User: The site on this target, a 50S ribosomal protein, mixes greasy and charged side chains with exposed backbone across helices and loops. How does a nanobody cover the hydrophobic parts while satisfying the polar ones? Residues are numbered sequentially along each chain, not by an antibody scheme.

Target: MGADLQEELLEIKALDESEKIADKVCKKLMSMQKVPEFPTGSVPIADAAKIYGRDQDWVRAGIVQGWLPIGIATRAGEKITKLSQMNSVYGRINYYISPKKLWEDTGILWQKSN

Starting nanobody: QVQLVESGGGLVQPGGSLRLSCAASGFTFSSYIMNWYRQVPGQGLEWVTSILPNGYTIYADSVKGRFTVSRDNPKSTVSLQMNSLKPEDTGVYYCMAANIASPGYHHWGQGTQVTVSS

Predicted starting complex, target first:
């Protein structure tokens, strides 16, 4: 009785662990397949600011300094990486924000307006 | 271990209502952006709504005015109230958690089926 009961309890525990492992593998496989289709174009600074709950200057600074890795800032085709380069006297800065990188960071799929 | 468990799905007639719930465990819920996605088999994922840690909500145009997302940080739950349901709302609804400290690593639930049919 004791040995038979212990063996049965071990088999029940082994089945439970196997189900936990199968569940983890299933969740990982589903996660690897769950990628939406991304719109083309750049996410507007204003939309990114709303998503992060910050002002637009926070978004611009984060992109330029690299701690908000959702996009790139350029002037005349050259990347800008320092706050001292952001003075408007040096010309217009172009910001590109990737819908995919925003989604990777937030889980939010930016929807392109018409 | 991280777990997200959706519930509340079912069969409902057009114009009806359902309330989905997502129970979270194994992570600091209050710091995560919580998302609802849906999918019909054979089609791509469709984003439905998101709710930020501070409670700010964002909705897909297709559900604005009909769906309301909410979160209860002490209970580690996010809910989706779905009103005025249409056949095109049919699909498997997934809860997903994202933390900006871990880009690209999203936690997904198993999904709950919502069927809107007469």
């Amino acid at each position: 009785m004791g040995a038979d009961l212990q063996e049965e309890l071990l088999e029940i525990k082994a089945l439970d662990e196997s189900e936990k492992i199968a569940d983890k593998v299933c969740k990982k496989l589903m996660s690897m397949q769950k990628v939406p289709e991304f719109p083309t174009g750049s996410v507007p600074i204003a939309d990114a600011a709303k998503i992060y709950g910050r002002d637009q200057d926070w978004v611009r600074a984060g992109i330029v300094q690299g701690w908000l890795p959702i996009g790139i800032a350029t002037r005349a085709g050259e990347k800008i990486t320092k706050l001292s380069q952001m003075n408007s006297v040096y010309g217009r800065i172009n910001y590109y924000i990737s819908p995919k990188k925003l989604w990777e960071d937030t889980g939010i799929l930016w929807q392109k307006s018409n | 271990q991280v777990q997200l468990v959706e519930s509340g799905g079912g069969l409902v007639q057009p114009g009806g209502s359902l309330r989905l719930s997502c129970a979270a465990s194994g992570f600091t819920f209050s710091s995560y952006i919580m998302n609802w996605y849906r999918q019909v088999p054979g089609q791509g994922l469709e984003w439905v709504t998101s709710i930020l840690p501070n409670g700010y909500t964002i909705y897909a145009d297709s559900v604005k005015g009909r769906f309301t997302v909410s979160r209860d940080n002490p209970k580690s739950t996010v809910s989706l109230q779905m009103n005025s349901l249409k056949p095109e709302d049919t699909g498997v609804y997934y809860c997903m958690a994202a933390n900006i400290a871990s880009p690209g690593y999203h936690h997904w639930g198993q999904g709950t089926q919502v069927t809107v049919s007469s």

Model: It starts by surrounding the target's Trp103 to Leu109 stretch with framework and CDR residues. Every structure and effect discussed here is computed, not measured.

User: The binder's Tyr56, in CDR2, rests against target Lys50. How does binding shift, if at all, with Y56Q?

Model: It is predicted to shift sharply downward, with no reliable placement on the target. The contacts alone don't explain so large a drop. The starting design remains the incumbent.

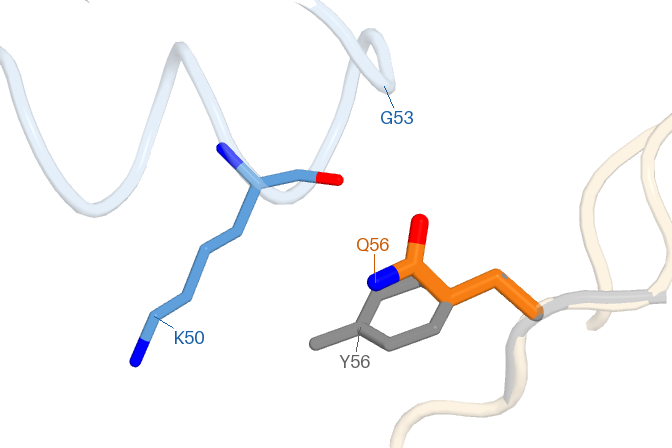
Y56Q overlaid on the earlier pose near target Lys50 and Gly53, with the old side chain gray, the new one orange and target residues blue. Only one of the repeated predictions is pictured each time, with dashes for its possible hydrogen bonds; a bond that most other predictions lack is treated as absent in the text.

User: Pro103 in the binder's CDR3 grazes target Glu104 and Asp105. How does P103Y change affinity?

Model: The prediction is a steep fall and no dependable binding mode. Proline restricts the backbone, so it may matter more for shaping the loop than for its light contacts.

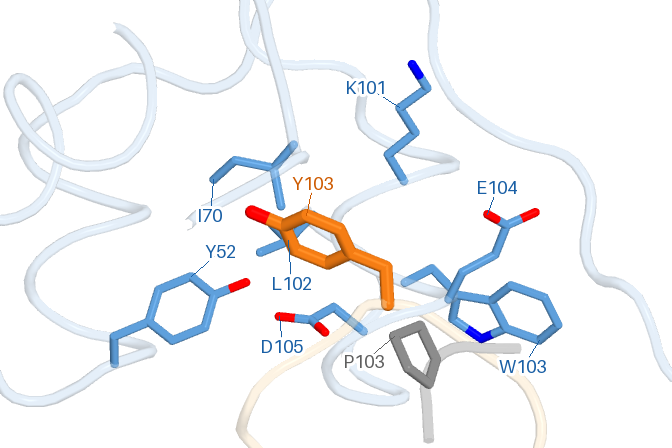
P103Y overlaid on the earlier pose near target Trp103, Glu104 and Asp105.

User: The binder's Asn35, in CDR1, lies against target Gly107. Its His106, in CDR3, contacts target Trp103 and Glu104 and hydrogen-bonds to their backbone. Claim: N35H/H106Y binds better than the incumbent. Agree or disagree?

Model: Disagree; it is modelled as far worse, with an uncertain pose. Both substitutions add bulk close to the target's backbone, but neither can be blamed separately.

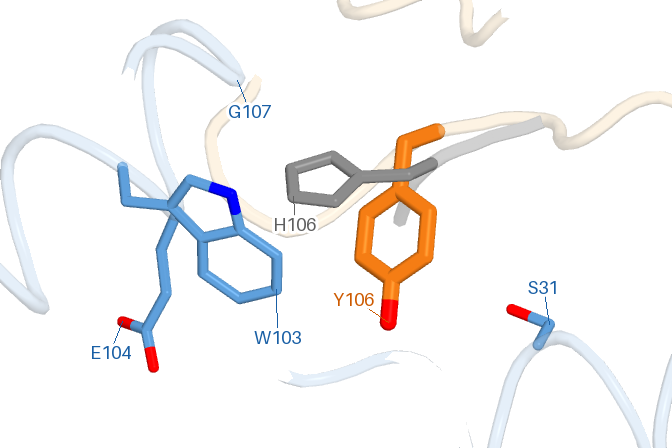
H106Y overlaid on the earlier pose near target Trp103, Glu104 and Gly107.

User: Suppose someone swaps in S50F, where the binder's CDR2 serine touches target Ile108. Is that an upgrade?

Model: No, a large predicted downgrade, and the complex no longer forms convincingly. Phenylalanine suits isoleucine chemically, but there is probably no room for a ring.

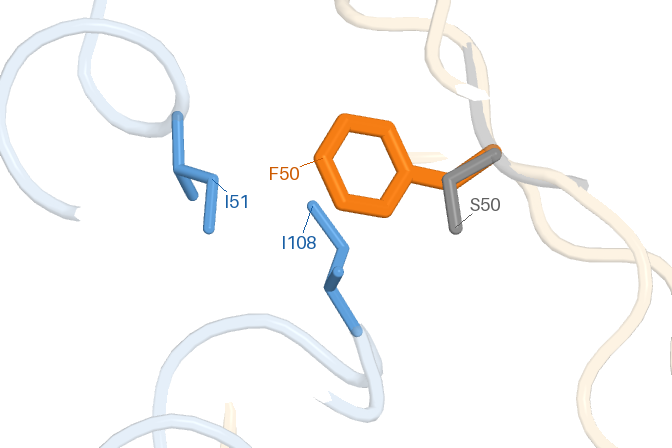
S50F overlaid on the earlier pose near target Ile51 and Ile108.

User: The binder's Ser50 and Ile58, both in CDR2, share target Ile108. Which way does S50W/I58Y move binding?

Model: Far downward in the prediction, without a trustworthy pose. Two aromatics may overfill the space around Ile108, which would fit the phenylalanine result, though their separate effects are unknown.

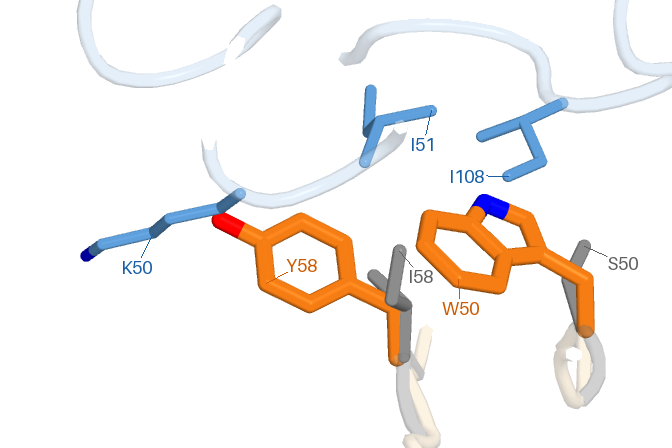
S50W/I58Y overlaid on the earlier pose near target Lys50, Ile51 and Ile108.

User: Met96, at the base of the binder's CDR3, sits against target Gly107. What does M96I do to affinity?

Model: It is expected to lower it greatly, leaving the binder's position unresolved. Both residues are hydrophobic, so shape is the likely issue: flexible methionine can lie along a glycine where branched isoleucine may not.

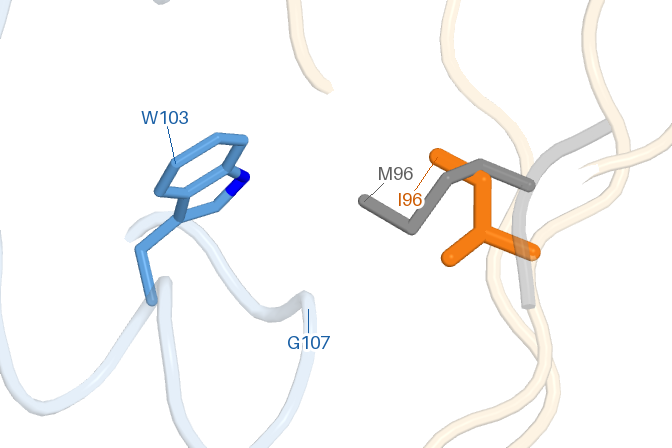
M96I near target Trp103 and Gly107.

User: Claim: N35R, replacing the binder's asparagine against target Gly107, beats the incumbent. Do you agree?

Model: No; predicted binding is much worse, and no credible pose emerges. A long, charged side chain probably cannot fit where the target's backbone comes so close.

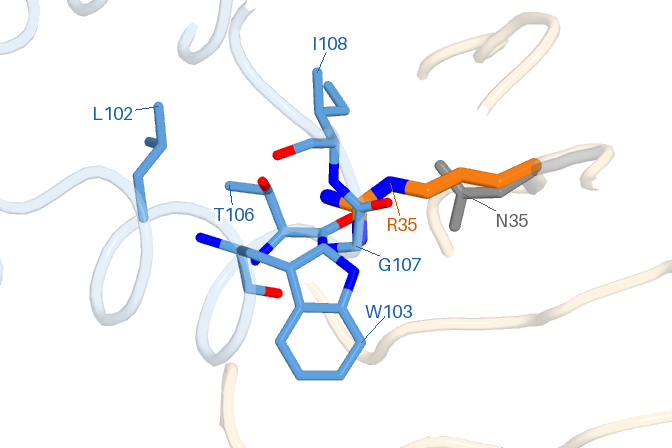
N35R overlaid on the earlier pose near target Thr106, Gly107 and Ile108.

User: Suppose Y56G removes the binder's ring beside target Lys50. Is that an upgrade?

Model: Yes, a predicted upgrade, and it becomes the incumbent. Gly56 makes no lasting target contact, and the binder's Trp108 loses its contact with target Ser31, so the contacts don't explain the gain. Glycine may allow a CDR2 backbone shape that tyrosine and glutamine disfavor.

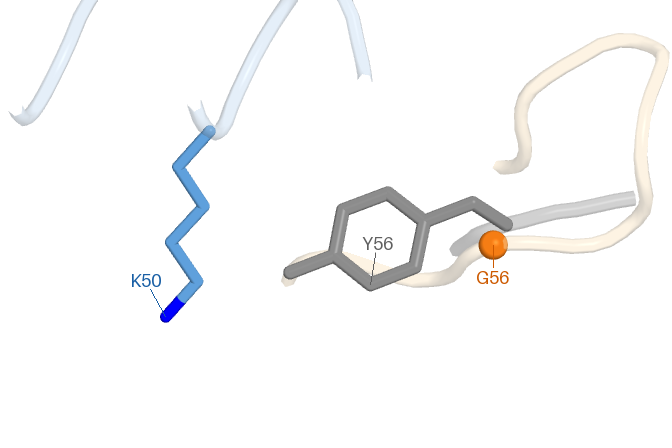
Y56G near target Lys50.

User: The binder's Ala98, in CDR3, meets target Thr106. Is there any shift in binding with A98R?

Model: A large downward one is predicted, with no settled binding mode. Acidic target residues lie nearby, but a space that suits a methyl group is probably too tight for arginine.

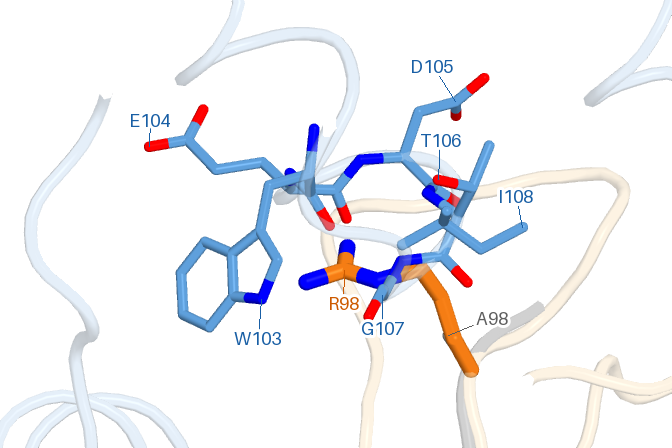
A98R overlaid on the earlier pose near target Glu104, Asp105 and Thr106.

User: In the incumbent, CDR3's Ile100 touches target Tyr52 and Asp105. How does I100T change affinity?

Model: It raises predicted affinity and is carried forward alongside Y56G. Thr100 keeps the Asp105 contact and gives up Tyr52. A smaller, polar side chain may be a better neighbor for a carboxylate, although no new hydrogen bond appears.

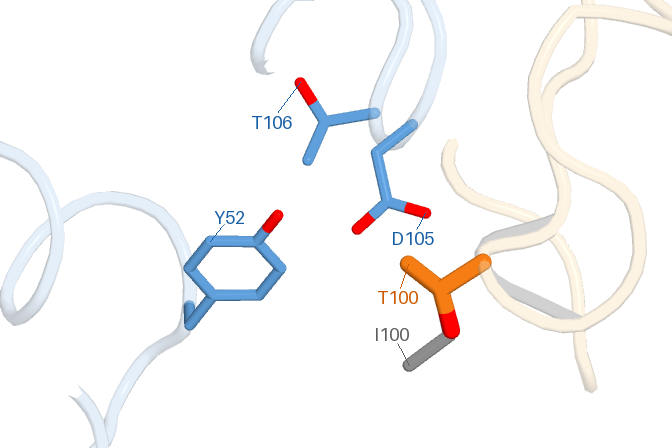
I100T near target Tyr52, Asp105 and Thr106.

User: The binder's Asn99, in CDR3, only brushes target Asp105. Claim: N99L is the better binder. Agree or disagree?

Model: Disagree; it is computed to be far worse and cannot be placed reliably. So faint a contact doesn't account for that, though asparagine may support the loop's conformation.

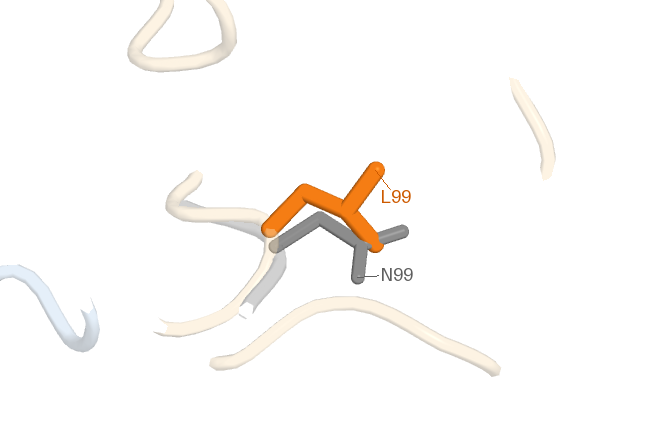
N99L overlaid on the earlier pose, with no target residue close enough to draw.

User: The binder's Ile58 now leans on target Ile51, while its Pro103 skims target Pro69, Glu104 and Asp105. Would I58V/P103G be an upgrade?

Model: No, a major predicted downgrade, with the pose in doubt. Valine shortens a hydrophobic contact and glycine loosens CDR3; either or both could be responsible.

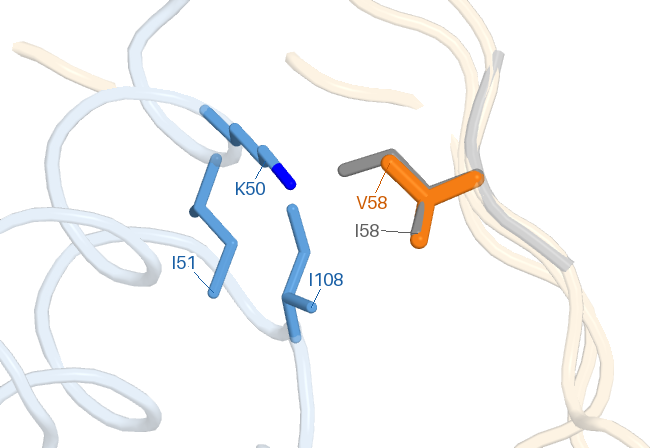
I58V overlaid on the earlier pose near target Lys50, Ile51 and Ile108.

User: In CDR3, the binder's Gly104 makes a backbone-to-backbone hydrogen bond with target Glu104, and its His106 bonds to the backbone of target Trp103 and Glu104. How does binding shift with G104K/H106S?

Model: Steeply downward, by prediction, and no firm pose remains. Lysine might seem to suit a glutamate, but these bonds involve the target's backbone and probably depend on geometry more than charge. The two substitutions' effects can't be separated.

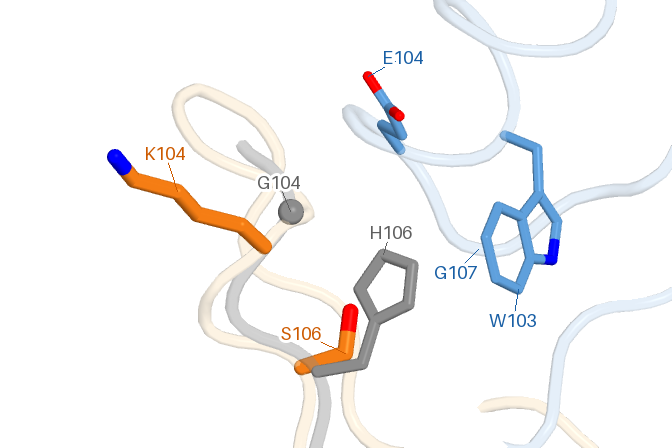
G104K/H106S overlaid on the earlier pose near target Trp103, Glu104 and Gly107.

User: The binder's Ile58 touches target Ile51, and its Ala101, in CDR3, has no persistent target contact. What does I58L/A101G do to affinity?

Model: It is predicted to raise it, and both substitutions join the incumbent. Leu58 reaches target Ile51 and Ile108 together, and Gly101's backbone hydrogen-bonds to target Asp105. Elsewhere, the binder's Gln39 bonds to the backbone of target Ser31, its Thr100 meets target Tyr52, and its Pro103 settles against target Glu104. Leucine may bridge the isoleucines better while glycine lets CDR3 draw closer, but neither earns the credit alone.

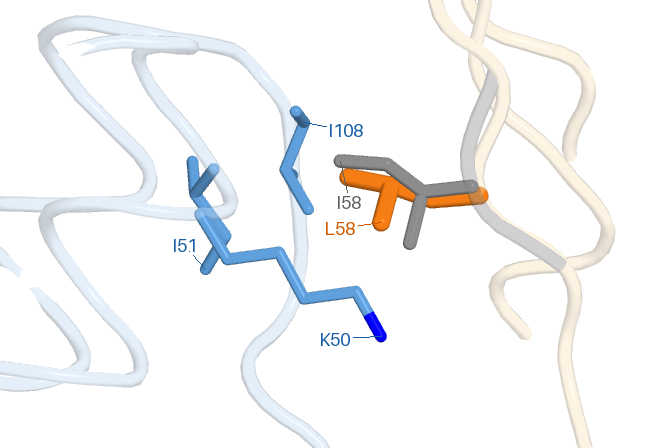
I58L near target Lys50, Ile51 and Ile108.

User: Claim: G104N, at the binder's glycine that bonds to the backbone of target Glu104, improves on the incumbent. Agree?

Model: Disagree; modelled binding is far worse. The binder moves, and Asn104 holds no stable target contact. The binder's Gln39, Met96 and Pro103 also lose target Ser31, Trp103 and Glu104, respectively. The backbone bond probably needs glycine's small size or conformational freedom.

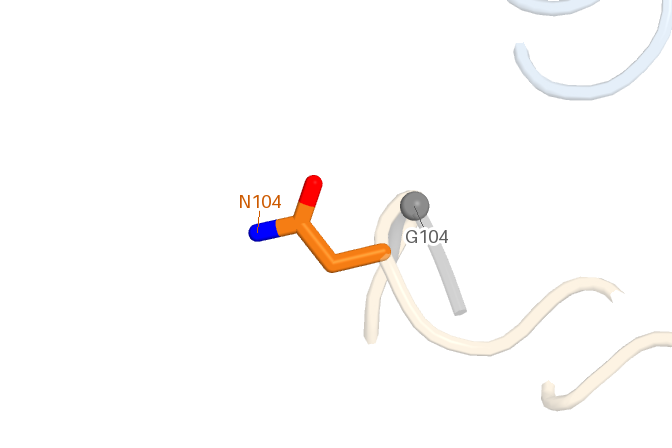
G104N with the old binder overlaid on the new pose and no target residue close enough to draw.

User: Suppose H106K replaces the binder's histidine, which lies against target Trp103 and Glu104 and bonds to their backbone. Is that an upgrade?

Model: No, a severe predicted downgrade, with no well-defined complex. This isolates the histidine, previously changed only in pairs. Its compact ring probably combines close contact and directed hydrogen bonding in a way that lysine cannot.

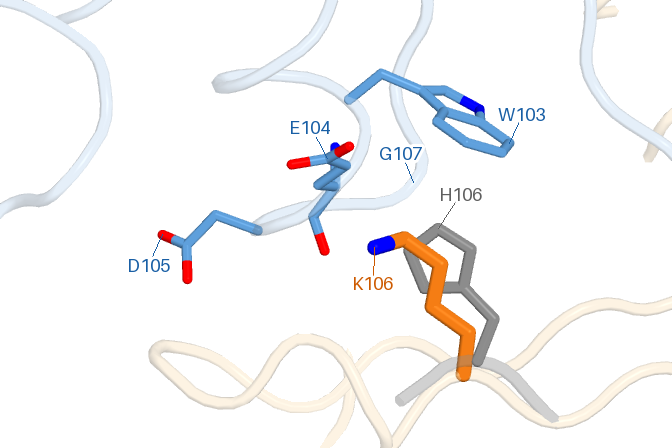
H106K overlaid on the earlier pose near target Trp103, Glu104 and Asp105.

User: The binder's Pro103 now rests on target Glu104 and Asp105. How does binding respond to P103R?

Model: It is predicted to drop sharply. The pose changes, and Arg103 finds no consistent partner despite the two acids. The binder's Gln39, Met96 and Thr100 lose target Ser31, Trp103 and Tyr52, respectively. As with tyrosine and glycine here, losing proline's constraint is a plausible cause.

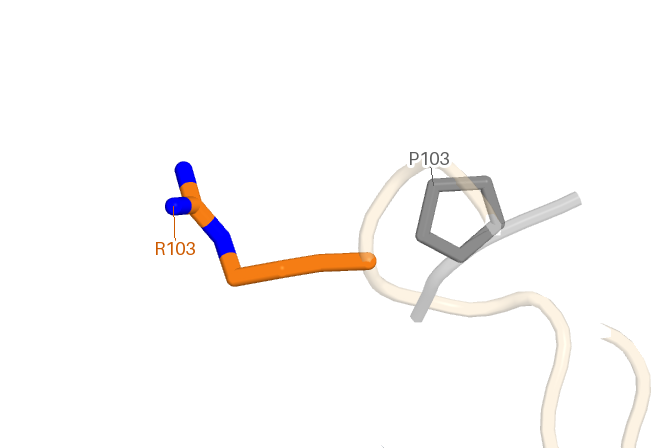
P103R with the old binder overlaid on the new pose and no target residue close enough to draw.

User: How does A98H, at the binder's alanine against target Thr106, change affinity?

Model: It is expected to lower it substantially, and the placement becomes unreliable. Together with the arginine result, this suggests room for only a small side chain.

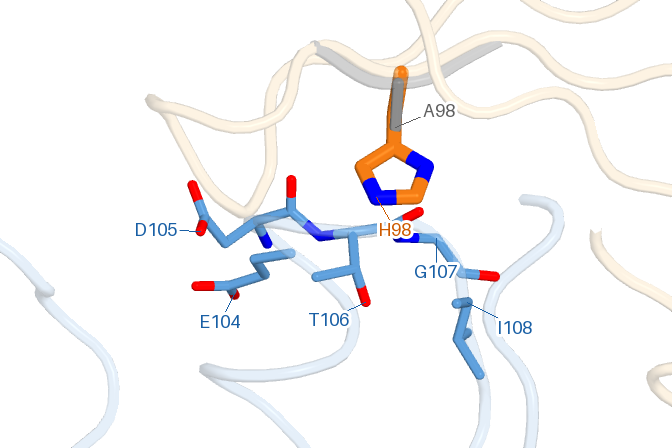
A98H overlaid on the earlier pose near target Asp105, Thr106 and Gly107.

User: Which design is best overall?

Model: The one carrying Y56G/I58L/I100T/A101G, which is predicted to bind far better than the start and has a confidently modelled interface.

Its sequence: QVQLVESGGGLVQPGGSLRLSCAASGFTFSSYIMNWYRQVPGQGLEWVTSILPNGGTLYADSVKGRFTVSRDNPKSTVSLQMNSLKPEDTGVYYCMAANTGSPGYHHWGQGTQVTVSS

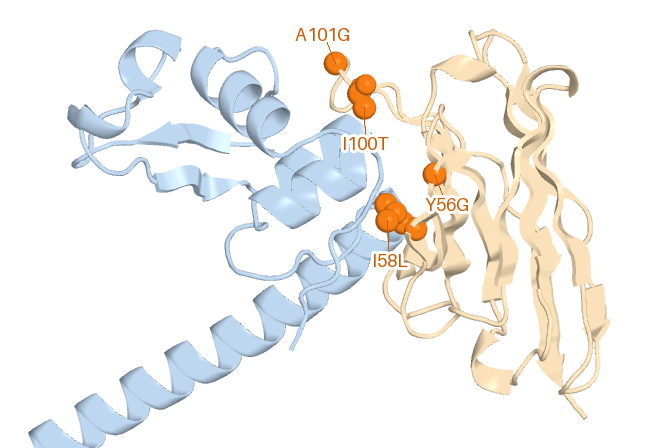
The whole final complex, with the target pale blue, the binder pale orange and side chains that differ from the start as orange spheres.

User: So what does this target want from a binder?

Model: The predictions favor a close fit around target Trp103 to Ile108, with hydrogen bonds to its backbone. The binder's Asn35, Tyr37, Gly104 and His106 supply those bonds, while flexible Met96 and small Ala98 lie against the same stretch. Target Ile51 and Ile108 get a hydrophobic cover from the binder's Ile33, Trp47, Leu52 and Leu58, with a small serine at position 50. The framework's Leu45, Tyr94 and Trp108 meet target Lys34, although the framework contacts are untested.

In the binder's loops, the predictions favor glycine at 56 and 104, asparagine at 99, a small polar threonine at 100 and proline at 103. Gly101 and Leu58 are supported only as a pair. They disfavor bulk at binder positions 35, 50 and 98, branching at 96, replacing His106, and trading CDR3's fit for positive charge near the target's acids.